# Side-chain chemistry of a minibinder for a Eubacteriales nucleotidyltransferase

The site on this predicted nucleotidyltransferase from Eubacteriales posed a mixed chemical problem. Its hydrophobic side chains lay among aspartates, lysines and other polar groups, so a binder had to cover greasy surface without stranding charges away from water.

Target sequence: MGKEGLLEKLDEFLDQINQQYPIEFAYLFGSFATEKYNKESDIDIAIMFQEKYESKREVIIKGNIIDMGMKYFQRKLDVISLNSATPLLKYEVVRKGILLKESKRRAEFESLALREYFDFRYYAEAYNKAMIEAIKKEI

Starting binder sequence: MREELIQLFKDALNKGLERAGEKAVRAFIYGAKSYIRYGSPVELSKDEQVDILMYVIKEAGLNPEDYRDMIIEILNQ

Computed backbone of the complex, before any changes:
């Protein structure tokens, strides 16, 4: 199945998921998003749900979606929730992902994800620089 | 962090069993695997993952040996 056929099947699959777990927007990420996919590549889907679920529910909901997807696509599939993803993971999805489902709230999410990540990177880089300078002063 | 992870998994499995019965165990294993990969701050070996999942299933009142092969299959995917 070519990439265009996969994207069409993913759209259909997410429509089914949306009936049980309403989706705000979603991305394909990982190896399939990079043109390096093959028959053995995992399908990696990032979903922003319309509702923020409790963590215990999120574990089961993701598991249900993975189980349904493995039956539907006949290959390995993983799912992450953008509602609870780390800043680094959100940034990777926004930067490298392929949009599968759109909503009016996606653009604001991407803007916030980028700002959150760059704030984190700035702080981490400043901390590392301060640590290196402190080590040099001890010598 | 390990105790908090185990408690999260207990709560998740119990919630799944409440909604869907024993069919929820497969979904739980997939969700826990995904959480360990992407959400957990704790690094766990495959053996530790098997041990935790077996324990959580036992604590939910199920026979964990009925699910050992399923756990190993899913974790090795």
């Amino acid at each position: 199945m070519g990439k265009e056929g996969l994207l069409e099947k993913l759209d259909e699959f997410l429509d089914q998921i949306n009936q049980q777990y309403p989706i705000e927007f979603a991305y394909l990420f990982g190896s399939f998003a990079t043109e390096k996919y093959n028959k053995e590549s995992d399908i990696d889907i990032a979903i922003m749900f319309q509702e923020k679920y409790e963590s215990k529910r999120e574990v089961i909901i993701k598991g249900n979606i993975i189980d349904m997807g493995m039956k539907y696509f006949q290959r390995k599939l993983d799912v992450i929730s953008l509602n609870s993803a780390t800043p680094l993971l959100k940034y990777e999805v926004v930067r490298k992902g392929i949009l599968l489902k759109e909503s009016k709230r996606r653009a604001e999410f991407e803007s916030l994800a980028l700002r959150e990540y760059f704030d984190f990177r700035y702080y981490a880089e400043a901390y590392n620089k301060a640590m290196i300078e402190a080590i040099k002063k001890e010598i | 962090m390990r105790e908090e992870l185990i408690q999260l998994f207990k709560d998740a499995l119990n919630k799944g069993l409440e909604r869907a019965g024993e069919k929820a165990v497969r979904a739980f294993i997939y969700g826990a695997k995904s959480y360990i990969r992407y959400g957990s701050p704790v690094e766990l070996s495959k053996d530790e993952q098997v041990d935790i999942l077996m324990y959580v299933i036992k604590e939910a009142g199920l026979n964990p040996e009925d699910y050992r092969d399923m756990i190993i299959e899913i974790l090795n995917q």

All structures and binding outcomes described here were predicted computationally, not measured.

In the 77-residue starting binder, L8, D11, A12 and K15 of helix 1 rested on the target stretch from S55 to V59. Helix 2 ran across target I60, G63 and D67 toward the strand carrying D78, V79 and I80. Each variant was made from, and compared with, the best design at that point, called the parent sequence.

## F28L/S34Y

F28L/S34Y, both in helix 2, was predicted to diminish binding greatly. Binder F28 had lain against target I60, while S34 had hydrogen-bonded to target D78 and the V79 backbone. The variant could not be placed reliably. Tyrosine may have been too bulky for the serine's site, but its effect could not be separated from that of losing the phenylalanine ring.

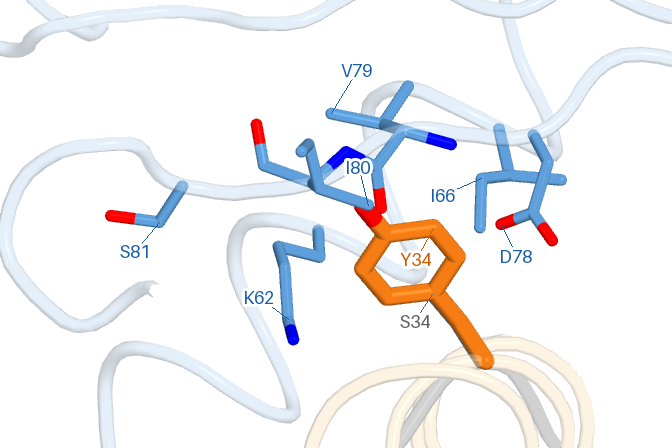
S34Y laid onto the parent's pose, with the old side chain in gray, the new in orange, and target residues including K62, D78 and V79 in blue. These views use one predicted model apiece and draw its polar contacts as dashes; a bond that most other predictions lack is treated as absent in the text.

## Y38W

With Y38W in helix 2, the modelled interface improved. Tyrosine had contacted target F29, D78, I80 and L89. Tryptophan kept the hydrophobic partners and hydrogen-bonded to D78, suggesting that a broad ring with an NH donor suited this greasy patch and its acidic edge. Although binder R26 lost its salt bridge to target D67, this variant became the parent sequence.

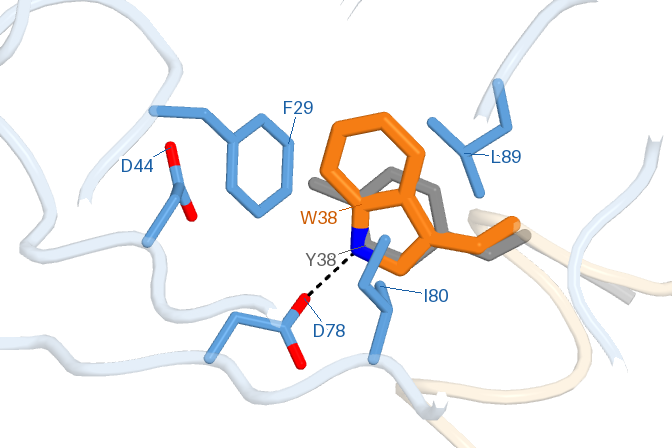
Y38W beside target F29, D44, D78, I80 and L89.

## W38Y/Q77E

W38Y/Q77E was computed to be strongly unfavorable. The restored tyrosine hydrogen-bonded to target D44 and touched D78 and I80, but no longer reached F29 or L89. At the binder's C-terminus, Q77 had leaned on target K76, whereas glutamate only grazed K76 and M70. Giving up tryptophan probably explained part of the decline, and the looser terminus may have added to it.

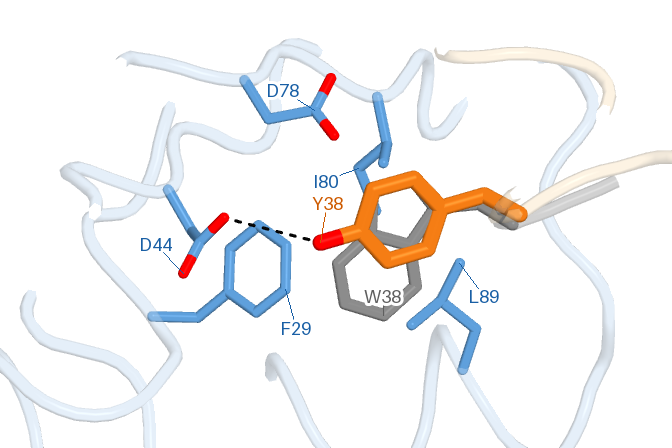
W38Y among target F29, D44, D78, I80 and L89.

## E22K/Y30R

The helix 2 mutations E22K/Y30R left predicted binding about the same and were not kept. Position 22 had no lasting target contact with either residue. Binder Y30 had covered target G63, I66, D67 and M70; arginine lost G63 but kept the others and formed a salt bridge with D67. The charge pair may have compensated for the missing ring.

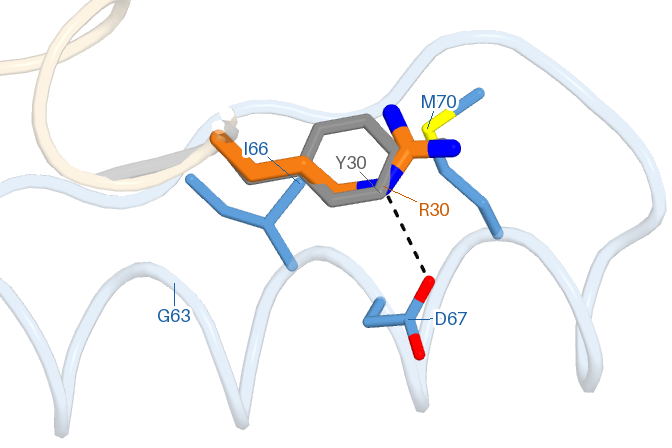
Y30R with target G63, I66, D67 and M70.

## R26N

R26N, in helix 2, was expected to reduce affinity. Arginine had rested against target D67, and asparagine hydrogen-bonded to it instead. A short, neutral amide was perhaps a poorer partner for the carboxylate than a long, positive side chain, even one without a salt bridge.

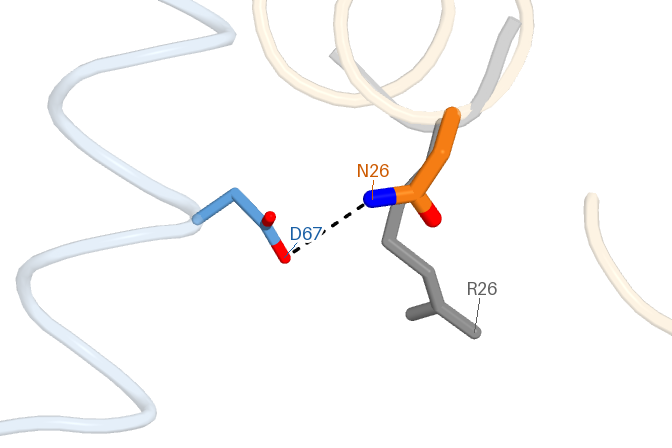
R26N next to target D67.

## A27T

The modelled interface deteriorated sharply with A27T. Both residues at this helix 2 position sat against target G63 and N64, but neighboring binder R26 lost its contact with target D67. Glycine lets helices approach closely, and the branched threonine probably disturbed that fit.

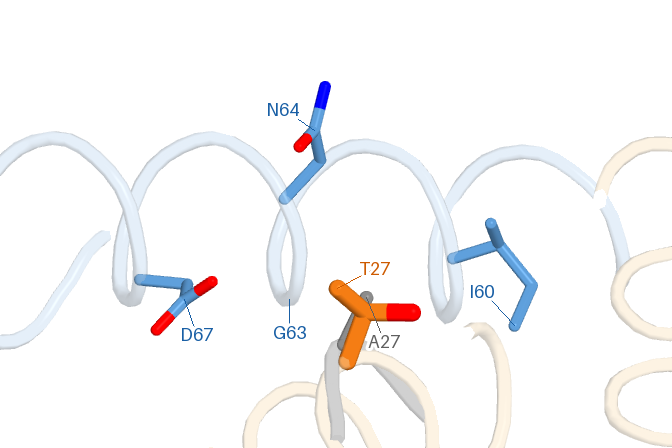
A27T facing target I60, G63, N64 and D67.

## Y30W/G39E

Y30W/G39E, both in helix 2, was predicted to boost binding. W30 retained the tyrosine's contacts with target G63, I66, D67 and M70 and added a hydrogen bond to D67. Where glycine had lacked a steady partner, E39 formed a salt bridge with target K62 and a hydrogen bond to S84, despite approaching the like-charged E58.

Elsewhere, binder R26 regained its salt bridge to target D67, and binder Q77 gained contact with target M70 and a hydrogen bond from its backbone to target K76. Neither mutation was tested alone, and both joined W38 in the parent sequence.

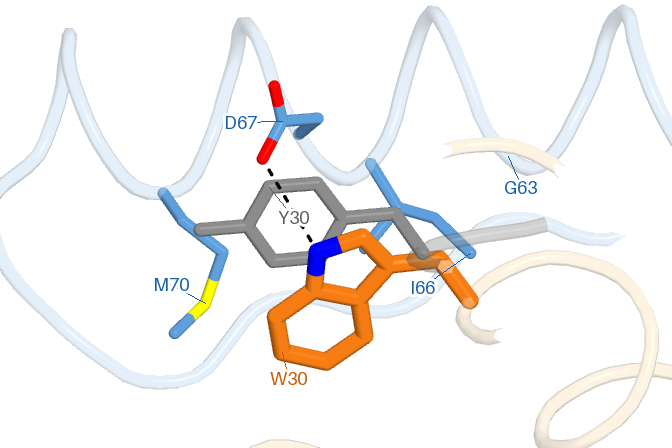
Y30W against target G63, I66, D67 and M70.

## E43D

E43D was computed to be roughly neutral and was not retained. Neither acid at this binder loop position engaged the target consistently, which probably explained why shortening the side chain mattered so little.

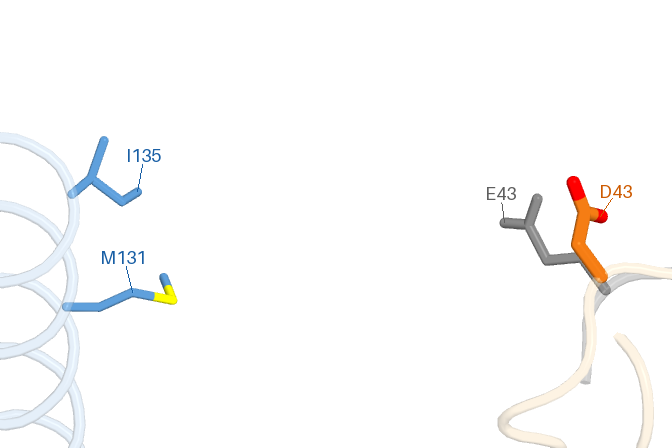
E43D shown with target M131 and I135.

## W38R/P41A

W38R/P41A was expected to hurt binding severely. Binder W38 had covered target F29, I80 and L89 while bonding to D78; P41, in the loop, had no regular partner. No dependable pose emerged. Arginine could in principle pair with aspartate, but probably replaced the ring's hydrophobic surface poorly. Removing proline may also have loosened the loop.

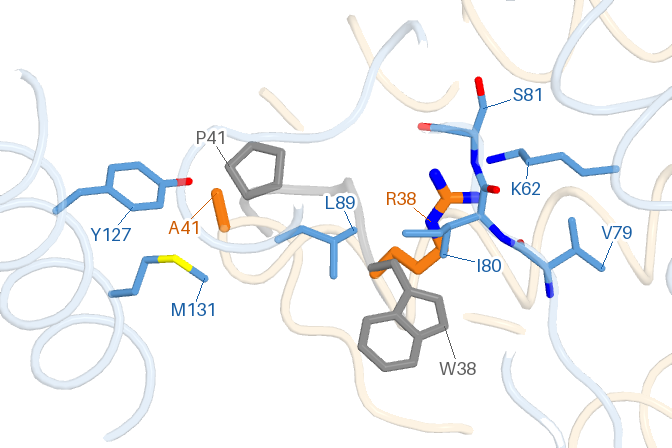
W38R/P41A laid onto the parent's pose, with target residues including K62, I80, L89, Y127 and M131.

## Y35Q/E39A

Y35Q/E39A, in helix 2, was predicted to diminish binding substantially, and the variant's placement was uncertain. Binder Y35 had only brushed target K62, whereas E39 had bonded to both K62 and S84. Alanine's inability to make those polar contacts was a plausible cause, though the tyrosine might have mattered more than its light contact suggested.

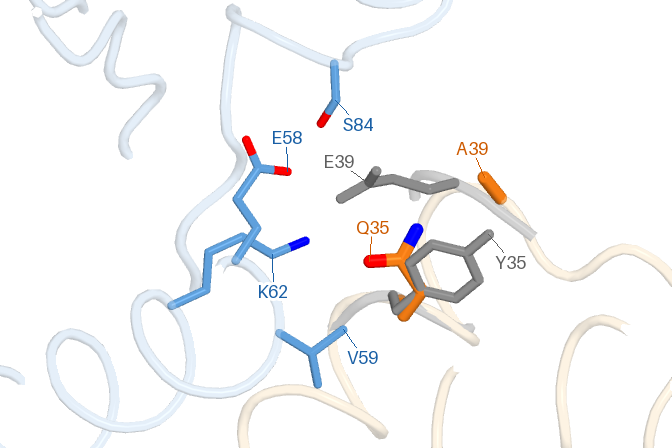
Y35Q/E39A overlaid on the parent's pose, with target E58, V59, K62 and S84.

## E43K/Q49L

Expected affinity was essentially unchanged by E43K/Q49L, so the parent sequence stood. Binder position 43 in the loop and position 49 in helix 3 made no persistent target contact before or after. Both the charge reversal and the added hydrophobic group apparently fell outside the working interface.

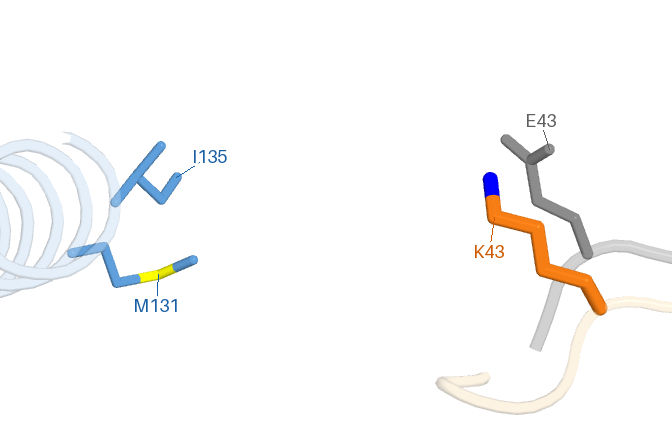
E43K shown with target M131 and I135.

## S34N

The modelled interface held about level with S34N, which was not carried forward. Asparagine preserved serine's hydrogen bonds to target D78 and the V79 backbone, added one to K62, and nestled against K62 and I66. Meanwhile, binder A27 lost contact with target G63, and binder R37 lost its salt bridge to target D44. The gains and losses may have cancelled.

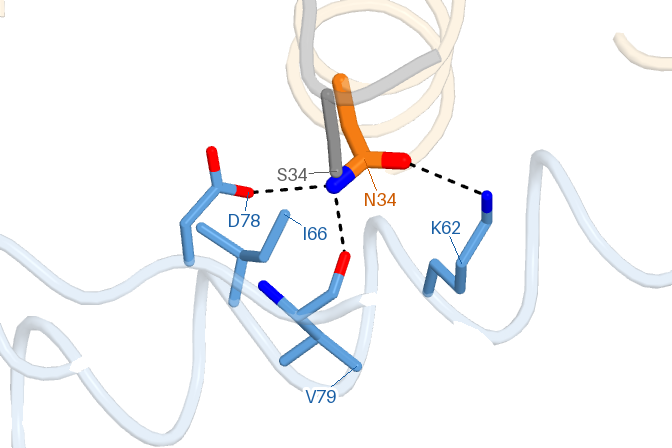
S34N among target K62, I66, D78 and V79.

## S34Y/N76W

S34Y/N76W was computed to be highly unfavorable and gave no trustworthy pose. Binder S34 had bonded to target D78 and the V79 backbone, while binder N76 in helix 4 had no stable contact. Both variants containing Y34 fared badly whereas asparagine was tolerated, suggesting a size limit, although tyrosine was never tested alone.

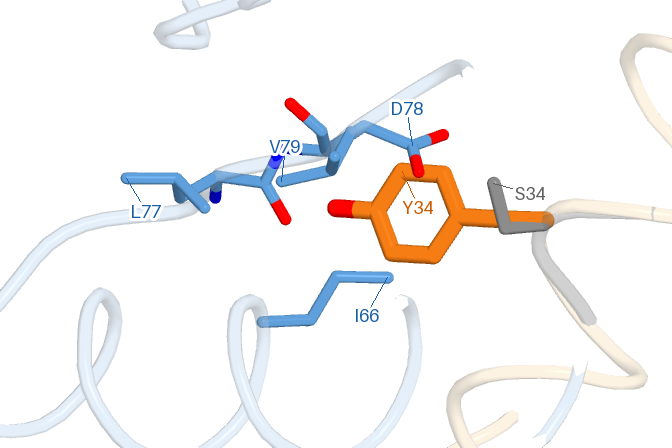
S34Y laid onto the parent's pose, with target I66, L77, D78 and V79.

## G31L

G31L was expected to reduce affinity drastically. This helix 2 glycine had only skimmed target V59 and G63, and the leucine variant had no well-defined position on the target. Glycine's value probably lay in leaving room for the helices to meet.

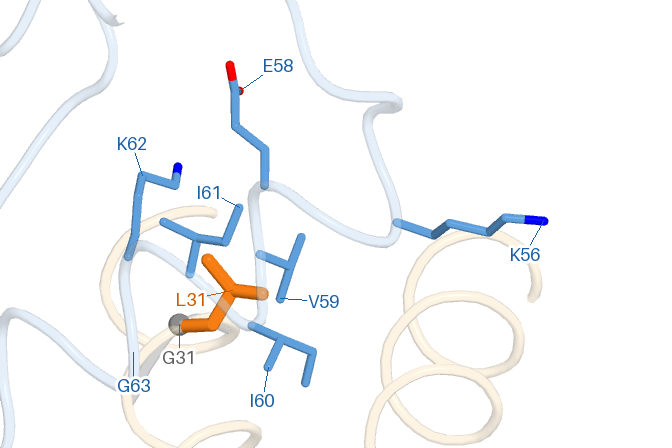
G31L overlaid on the parent's pose, with target residues including V59, I60, K62 and G63.

## W30K/R37H

With W30K/R37H in helix 2, the modelled interface deteriorated greatly, and its new contacts could not be assigned. Binder W30 had spanned target G63, I66, D67 and M70, and R37 had formed salt bridges with target D44 and D78. Lysine lacks a broad face, and histidine is shorter than arginine and mostly neutral. The earlier tolerance of arginine at position 30 argued against positive charge there as the sole cause, but either mutation could have been responsible.

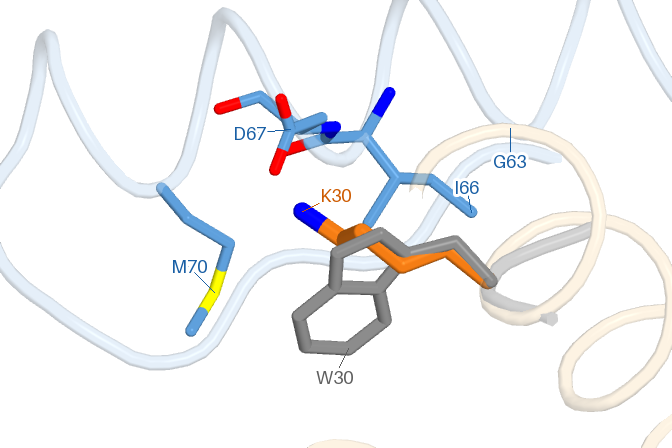
W30K laid onto the parent's pose, with target G63, I66, D67 and M70.

## R19M

R19M, in helix 1, was expected neither to help nor to hurt appreciably, and was not adopted. Arginine had lain against the like-charged target R57, which methionine scarcely reached. Relief of repulsion may have been offset by lost packing.

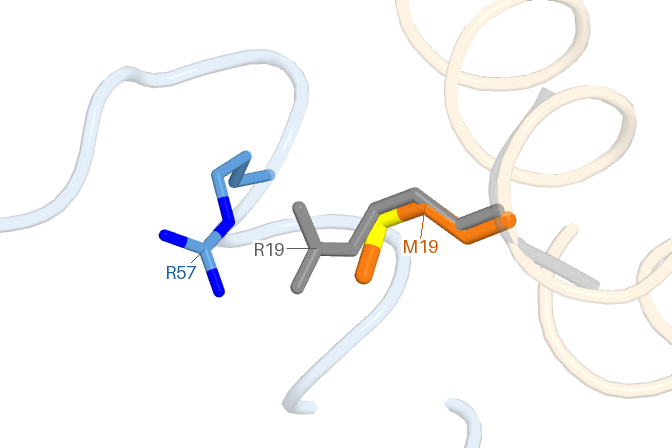
R19M beside target R57.

## Y30W/Y38W/G39E

The best design overall carried Y30W/Y38W/G39E. It was predicted to bind far better than the starting binder, and its interface was modelled with confidence.

Final binder sequence: MREELIQLFKDALNKGLERAGEKAVRAFIWGAKSYIRWESPVELSKDEQVDILMYVIKEAGLNPEDYRDMIIEILNQ

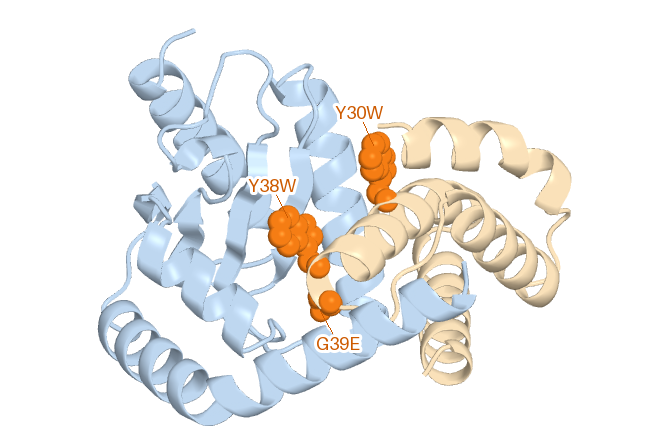
The whole final complex, with the target in pale blue, the binder in pale orange, and the side chains changed by Y30W/Y38W/G39E as orange spheres.

The predictions favored an interface carried by binder helix 2, supported by L8, D11 and A12 in helix 1. The preferred combination placed large aromatic hydrogen-bond donors at positions 30 and 38, each covering hydrophobic surface while reaching a target aspartate. Complementary charges accompanied them: binder R26 for target D67, binder R37 for target D44 and D78, and binder E39 for target K62. Binder F28 covered target I60. The evidence for positions 28, 30, 37 and 39 came only from paired mutations.

Where the chains came close, the predictions favored small binder residues: alanine at 27, glycine at 31, and a compact hydrogen-bonding serine or asparagine at 34. They argued against branching or bulk at 27 and 31, asparagine at 26, and probably tyrosine at 34 or removal of the ring at 38. The substitutions tried at binder positions 19, 22, 43 and 49 offered no evident predicted gain.